Biochemist: The target is an MmcQ/YjbR family DNA-binding protein from Coprobacter, and the starting design is a 65-residue minibinder.

Target: MTVEDLRDYCLSLPGVTEKMPWIGRKVYSGGLCFYICGKWFCFCDVDNFDFINIKLPSEMGEELRSEYDAVRPGWHMNKKYWNSIYPGRDLSDVRIKELIRISYDTVVASLPLKDRTGLMPQEST

Starting design: PHFSPETQKKVEEIVEKIKNNDKVDDEELFDLWVQLYEIIAEFVEKNGMSEMIRALYRRIRKYLN

How does the binder sit?

Structural biologist: It lays its second helix against the target. Binder F30 nestles among target W22, Y28, W40, F43, H76 and M77, with binder L29, W33, V34 and Y37 packing nearby. The binder's acidic residues form salt bridges: D26 to target K55, D31 and E38 to R25, and E42 and E45 to K26. All structures and binding effects here are a prediction model's presumably reasonable guesses, not measurements.

Biochemist: What does D31I do in that helix?

Structural biologist: It is predicted to be harmful, so the starting design stays. The aspartate hydrogen-bonds to target W22 and pairs with R25, and an isoleucine side chain can do neither. That may explain the result, but this mutant cannot be placed reliably on the target.

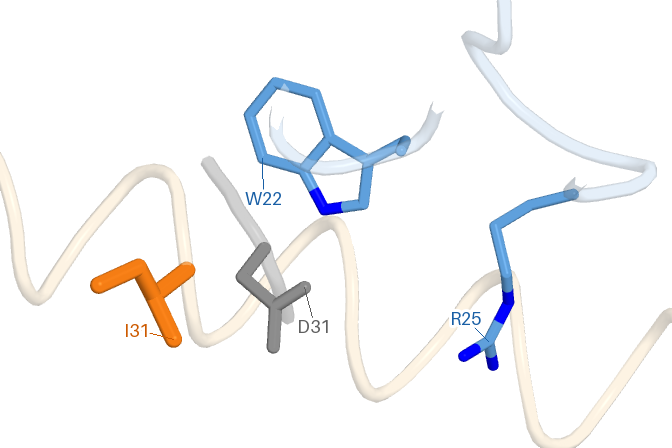
D31I beside target W22 and R25, with the old side chain gray, the new one orange and target residues blue. Here and below, any dashes link polar atoms that lie close in one sampled model; some don't hold up in repeat predictions, and the text doesn't count them.

Biochemist: What about E42S+L64A, in the second and third helices?

Structural biologist: Predicted binding is improved, making this the best design so far. Serine gives up the salt bridge to target K26. However, where L64 had no consistent contact, alanine rests against target H76, and its backbone hydrogen-bonds to H76 and K79. A smaller side chain may let the backbone approach, though neither mutation can be credited separately.

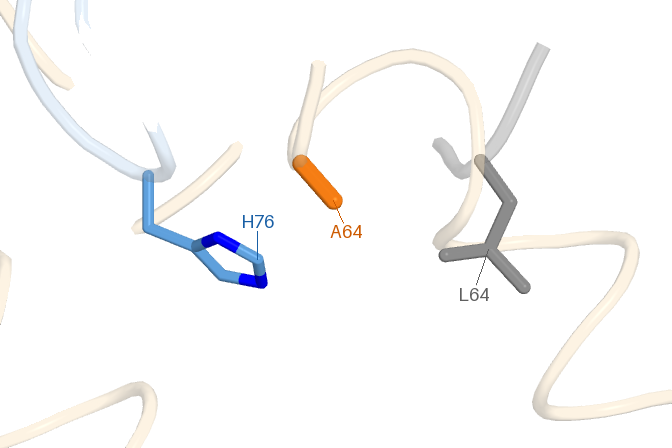
L64A near target H76, with the old binder superimposed on the new pose.

Biochemist: And adding D31E to that?

Structural biologist: The modelled interface improves greatly, and D31E is carried forward too. Glutamate keeps the same target partners, W22 and R25, with one more methylene of reach. Meanwhile binder E27 trades target Y35 for a salt bridge with K39, and binder N21 gains a hydrogen bond to target N78. The extra length perhaps lets the whole binder settle more comfortably.

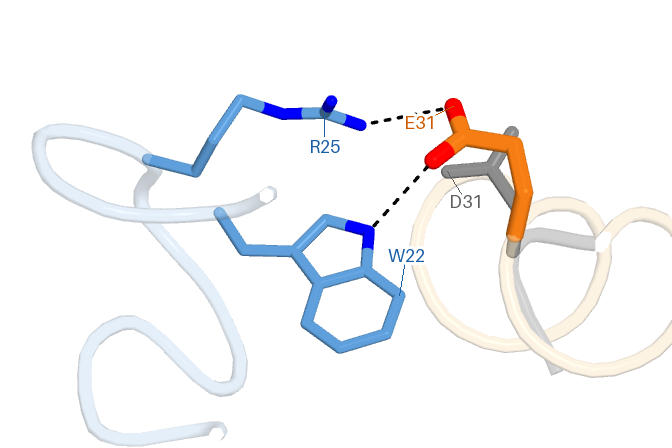
D31E with target W22 and R25.

Biochemist: How does E27Q fare, one helical turn earlier?

Structural biologist: Predicted binding is essentially unchanged, so it is not kept. Glutamine loses the salt bridge to target K39 but still lies against W40 and hydrogen-bonds to its backbone. The charge pair therefore seems dispensable.

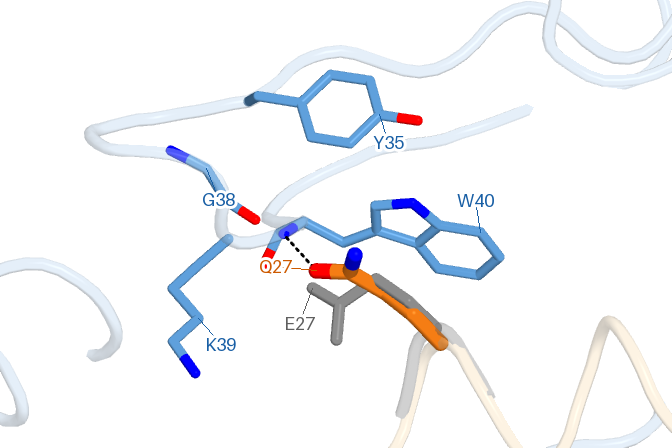
E27Q with target Y35, G38, K39 and W40.

Biochemist: What happens with E27K+Y37K, both in the second helix?

Structural biologist: That mutant is expected to hurt badly and is dropped. Binder K27 loses the pairing with target K39 and bonds to the backbone of G38. Binder K37 retains the tyrosine's target partners, V27 and H76, but lacks its broad ring. Nearby, binder W33 loses its hydrogen bond to target H76, and binder V34 loses touch with target V27. This mutant alone cannot apportion the blame.

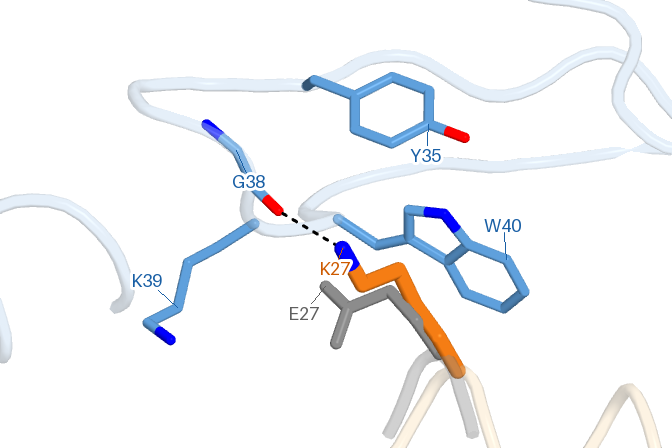
E27K with target Y35, G38, K39 and W40.

Biochemist: And D22H+A41Y, in a loop and the second helix?

Structural biologist: The pair is predicted to be harmless, with no gain worth keeping. Either residue at binder position 22 only grazes target N78. The tyrosine adds packing against target V27, but the binder loses hydrogen bonds to N78 and K79, so the changes may cancel.

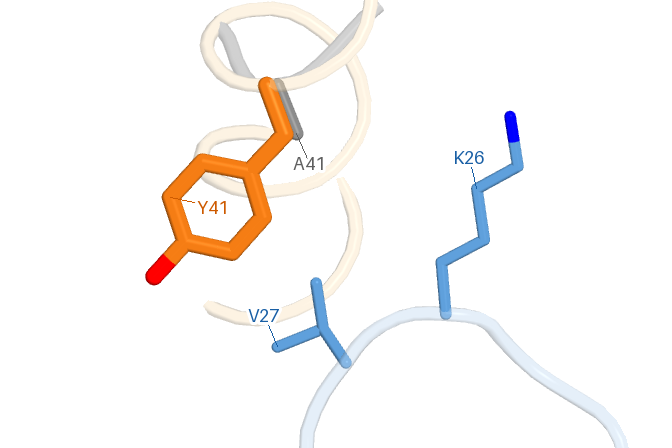
A41Y beside target K26 and V27.

Biochemist: What does E38L do?

Structural biologist: The modelled interface holds about level, and glutamate stays. Leucine preserves this second-helix position's packing against target V27 while giving up the salt bridge to R25. Binder E31 also pairs with that arginine, which may cushion the loss.

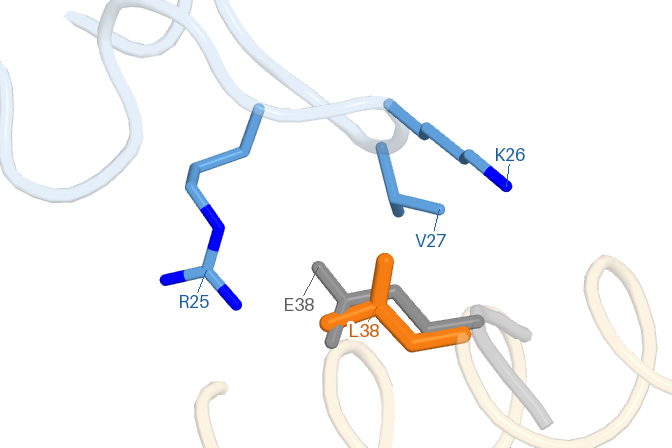
E38L with target R25, K26 and V27.

Biochemist: How about E27H+E31D?

Structural biologist: Predicted binding is sharply reduced, so neither is kept. Histidine lies against target P21, W22, Y35 and W40 but leaves K39. The shorter aspartate still hydrogen-bonds to target W22, yet here misses the salt bridge to R25. Undoing D31E is a plausible cause, given its earlier effect, although histidine may contribute.

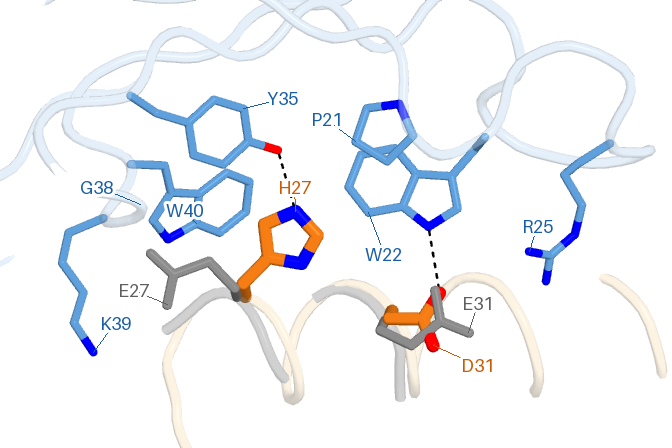
E27H+E31D among target P21, W22, R25, Y35, K39 and W40.

Biochemist: And D26K, near the start of the second helix?

Structural biologist: It is predicted to be very harmful and is discarded. The aspartate forms a salt bridge with target K55 and a hydrogen bond with W82. Lysine loses both, although it still touches target M77 and W82. Its positive charge probably sits poorly near K55 as well.

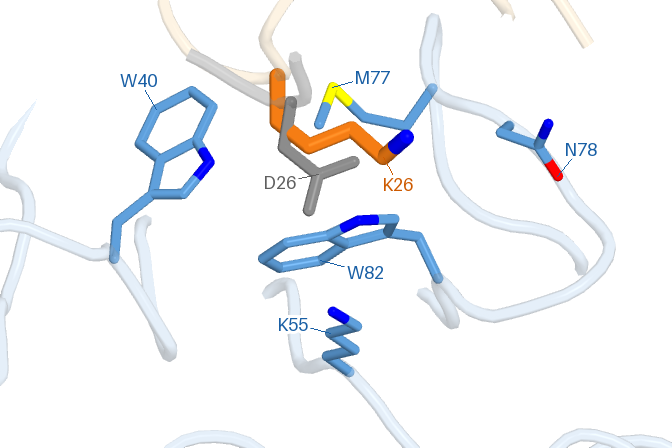
D26K with target W40, K55, M77, N78 and W82.

Biochemist: What about H2N, at the binder's amino end?

Structural biologist: Predicted binding is about unchanged, and histidine stays. Neither side chain makes lasting contact with the target from this loop.

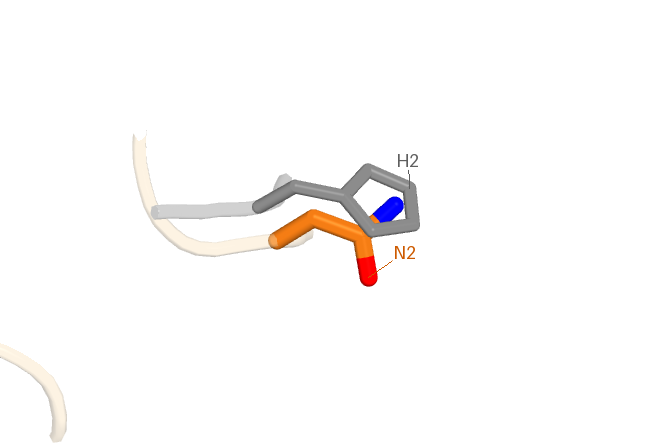
H2N, with no target residue close enough to draw.

Biochemist: What comes of E27K+E38Q?

Structural biologist: The modelled interface deteriorates, so the pair is set aside. The two positions still touch target W40 and V27, respectively, but lose their salt bridges to K39 and R25. Binder E31 also loses its bridge to target R25. Depriving that arginine of both acidic partners may be the cost.

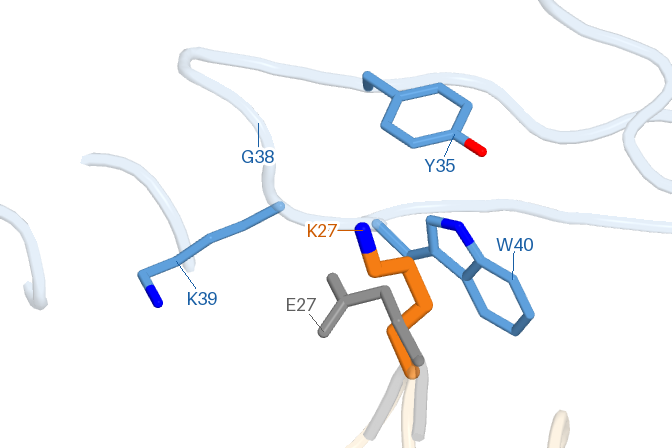
E27K near target Y35, G38, K39 and W40.

Biochemist: And E27K by itself?

Structural biologist: It is predicted to be harmless, though no better, so E27 remains. Lysine stays against target W40 and hydrogen-bonds to the backbone of G38, with no bridge to K39. This suggests that the harm in the two double mutants containing it came from Y37K and E38Q, either alone or in combination with E27K.

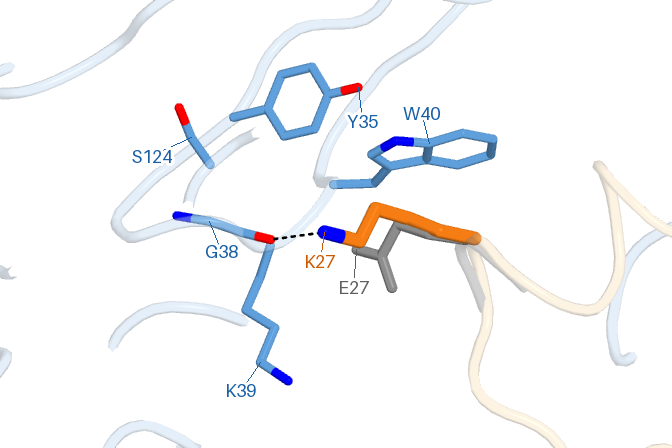
E27K with target Y35, G38, K39, W40 and S124.

Biochemist: What does N21P do, in the loop before the second helix?

Structural biologist: It is expected to help, and joins the best design so far. Proline replaces the asparagine's hydrogen bond to target N78 with packing, while neighbouring binder D22 takes up a hydrogen bond to that same residue. Proline restricts backbone motion, so it may hold the loop in a suitable shape.

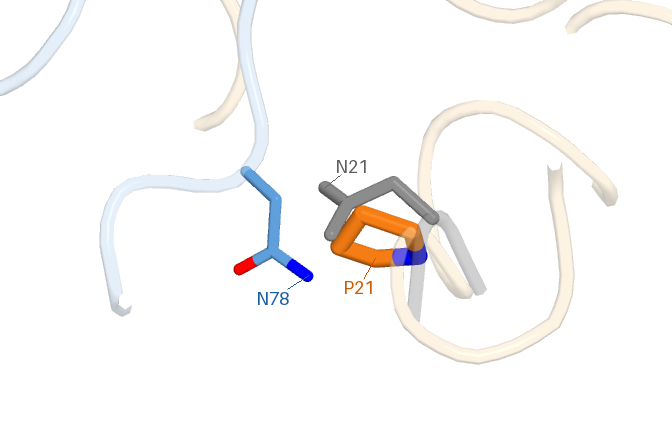
N21P beside target N78.

Biochemist: How does F30Q fare on that background?

Structural biologist: Predicted binding is greatly reduced, so phenylalanine stays. From the second helix, glutamine still reaches target W22, Y28, W40 and M77, but loses F43, W75 and H76. A polar amide is presumably a poor substitute for a ring in this largely aromatic pocket.

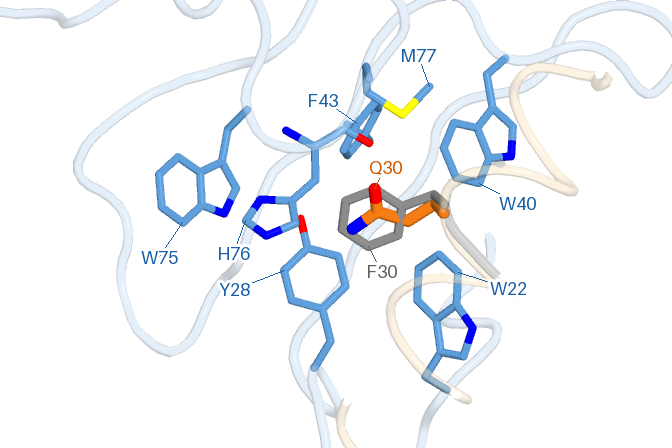
F30Q among target W22, Y28, W40, F43, W75, H76 and M77.

Biochemist: And K10R, in the first helix?

Structural biologist: It is expected to make little difference and is not adopted. The positive charge is conserved, and neither residue consistently engages the target.

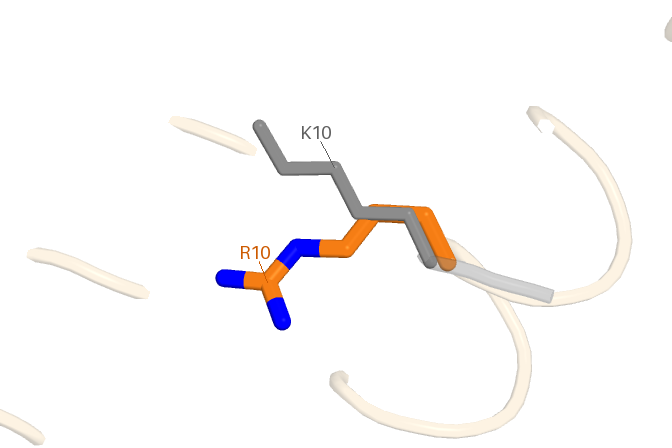
K10R, with no target residue near enough to show.

Biochemist: What about D26M?

Structural biologist: The modelled interface deteriorates markedly, and aspartate is retained. Methionine adds packing against target W40 and F43, but sacrifices the salt bridge to K55 and the hydrogen bond to W82. Binder P21 also slips off target N78. Since lysine and methionine both fare badly here, losing the carboxylate seems the shared problem, and extra hydrophobic contact does not repay it.

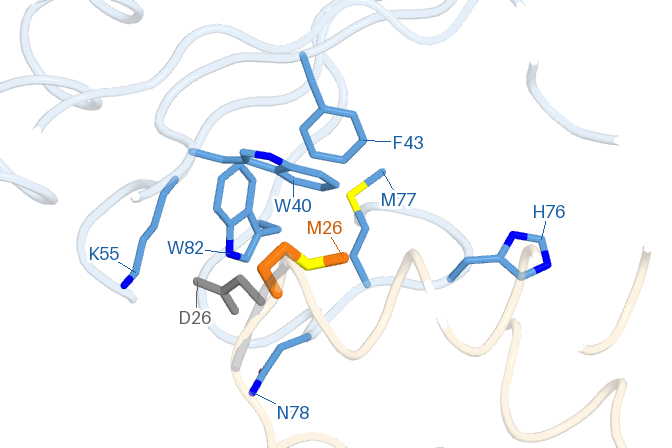
D26M among target W40, F43, K55, M77 and W82.

Biochemist: What does F3M do?

Structural biologist: It is predicted to be harmless but brings no advantage, so it is left out. It exchanges hydrophobic residues in the binder's opening loop, where neither has a stable target contact.

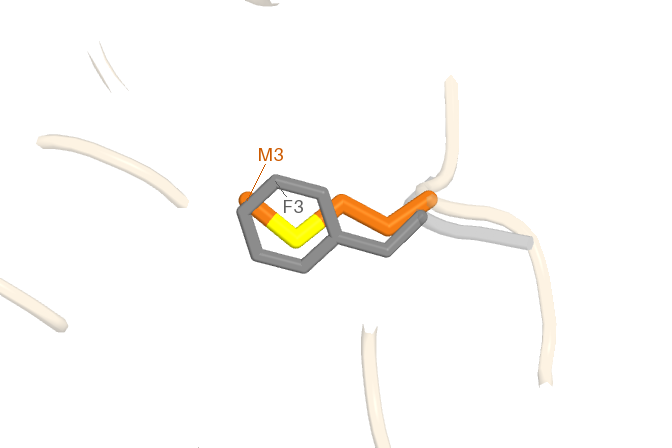
F3M, with no target residue within drawing range.

Biochemist: And E6A+M52Q, in the first and third helices?

Structural biologist: Predicted binding stays much the same, and neither is carried forward. One removes a charge and the other adds polarity, but neither position holds on to the target before or after.

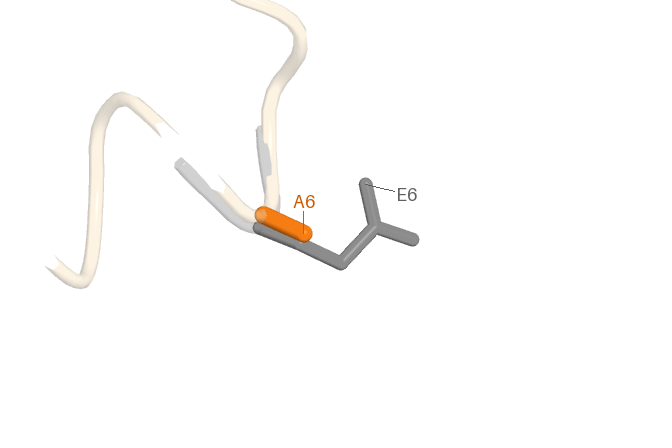
E6A, with no target residue close enough to appear.

Biochemist: How about K62S, in the third helix?

Structural biologist: It is expected neither to help nor to hurt, so lysine stays. Both residues merely brush target K79, so there is apparently little interaction to change.

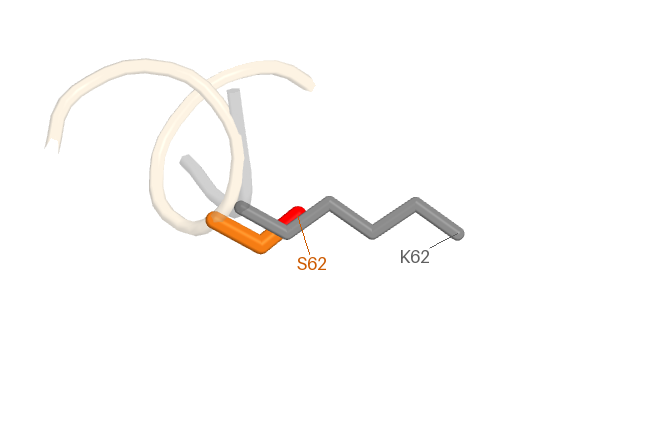
K62S, with no target residue near enough to draw.

Biochemist: Which design comes out best overall?

Structural biologist: The one carrying N21P+D31E+E42S+L64A. Its predicted binding is far better than the starting design's, and its interface is modelled with confidence.

Final design: PHFSPETQKKVEEIVEKIKNPDKVDDEELFELWVQLYEIIASFVEKNGMSEMIRALYRRIRKYAN

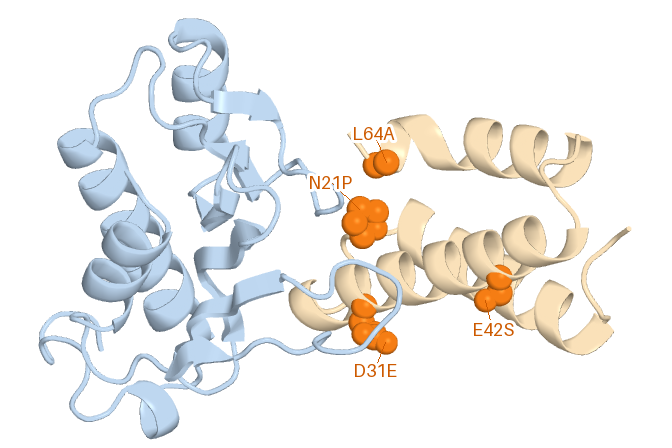
The whole final complex, with the target pale blue, the binder pale orange and the side chains of N21P+D31E+E42S+L64A as orange spheres.

Biochemist: So what does this target want from a binder?

Structural biologist: The predictions favor a helix with an aromatic centre and well-placed acids on either side. Binder F30 fills the aromatic pocket, supported by L29, W33, V34 and probably the ring of Y37. Binder position 26 needs its carboxylate for target K55 and W82, while position 31 does best with glutamate for target W22 and R25. At the edges, they favor proline at binder position 21 against target N78, and serine at 42 together with alanine at 64, whose backbone meets target H76 and K79.

They argue against lysine or methionine at binder position 26, glutamine at 30, isoleucine or the shorter aspartate at 31, and probably lysine at 37. Salt bridges differ in value: binder E27 or E38 can each give one up at little predicted cost, but leaving target R25 without an acidic partner looks best avoided.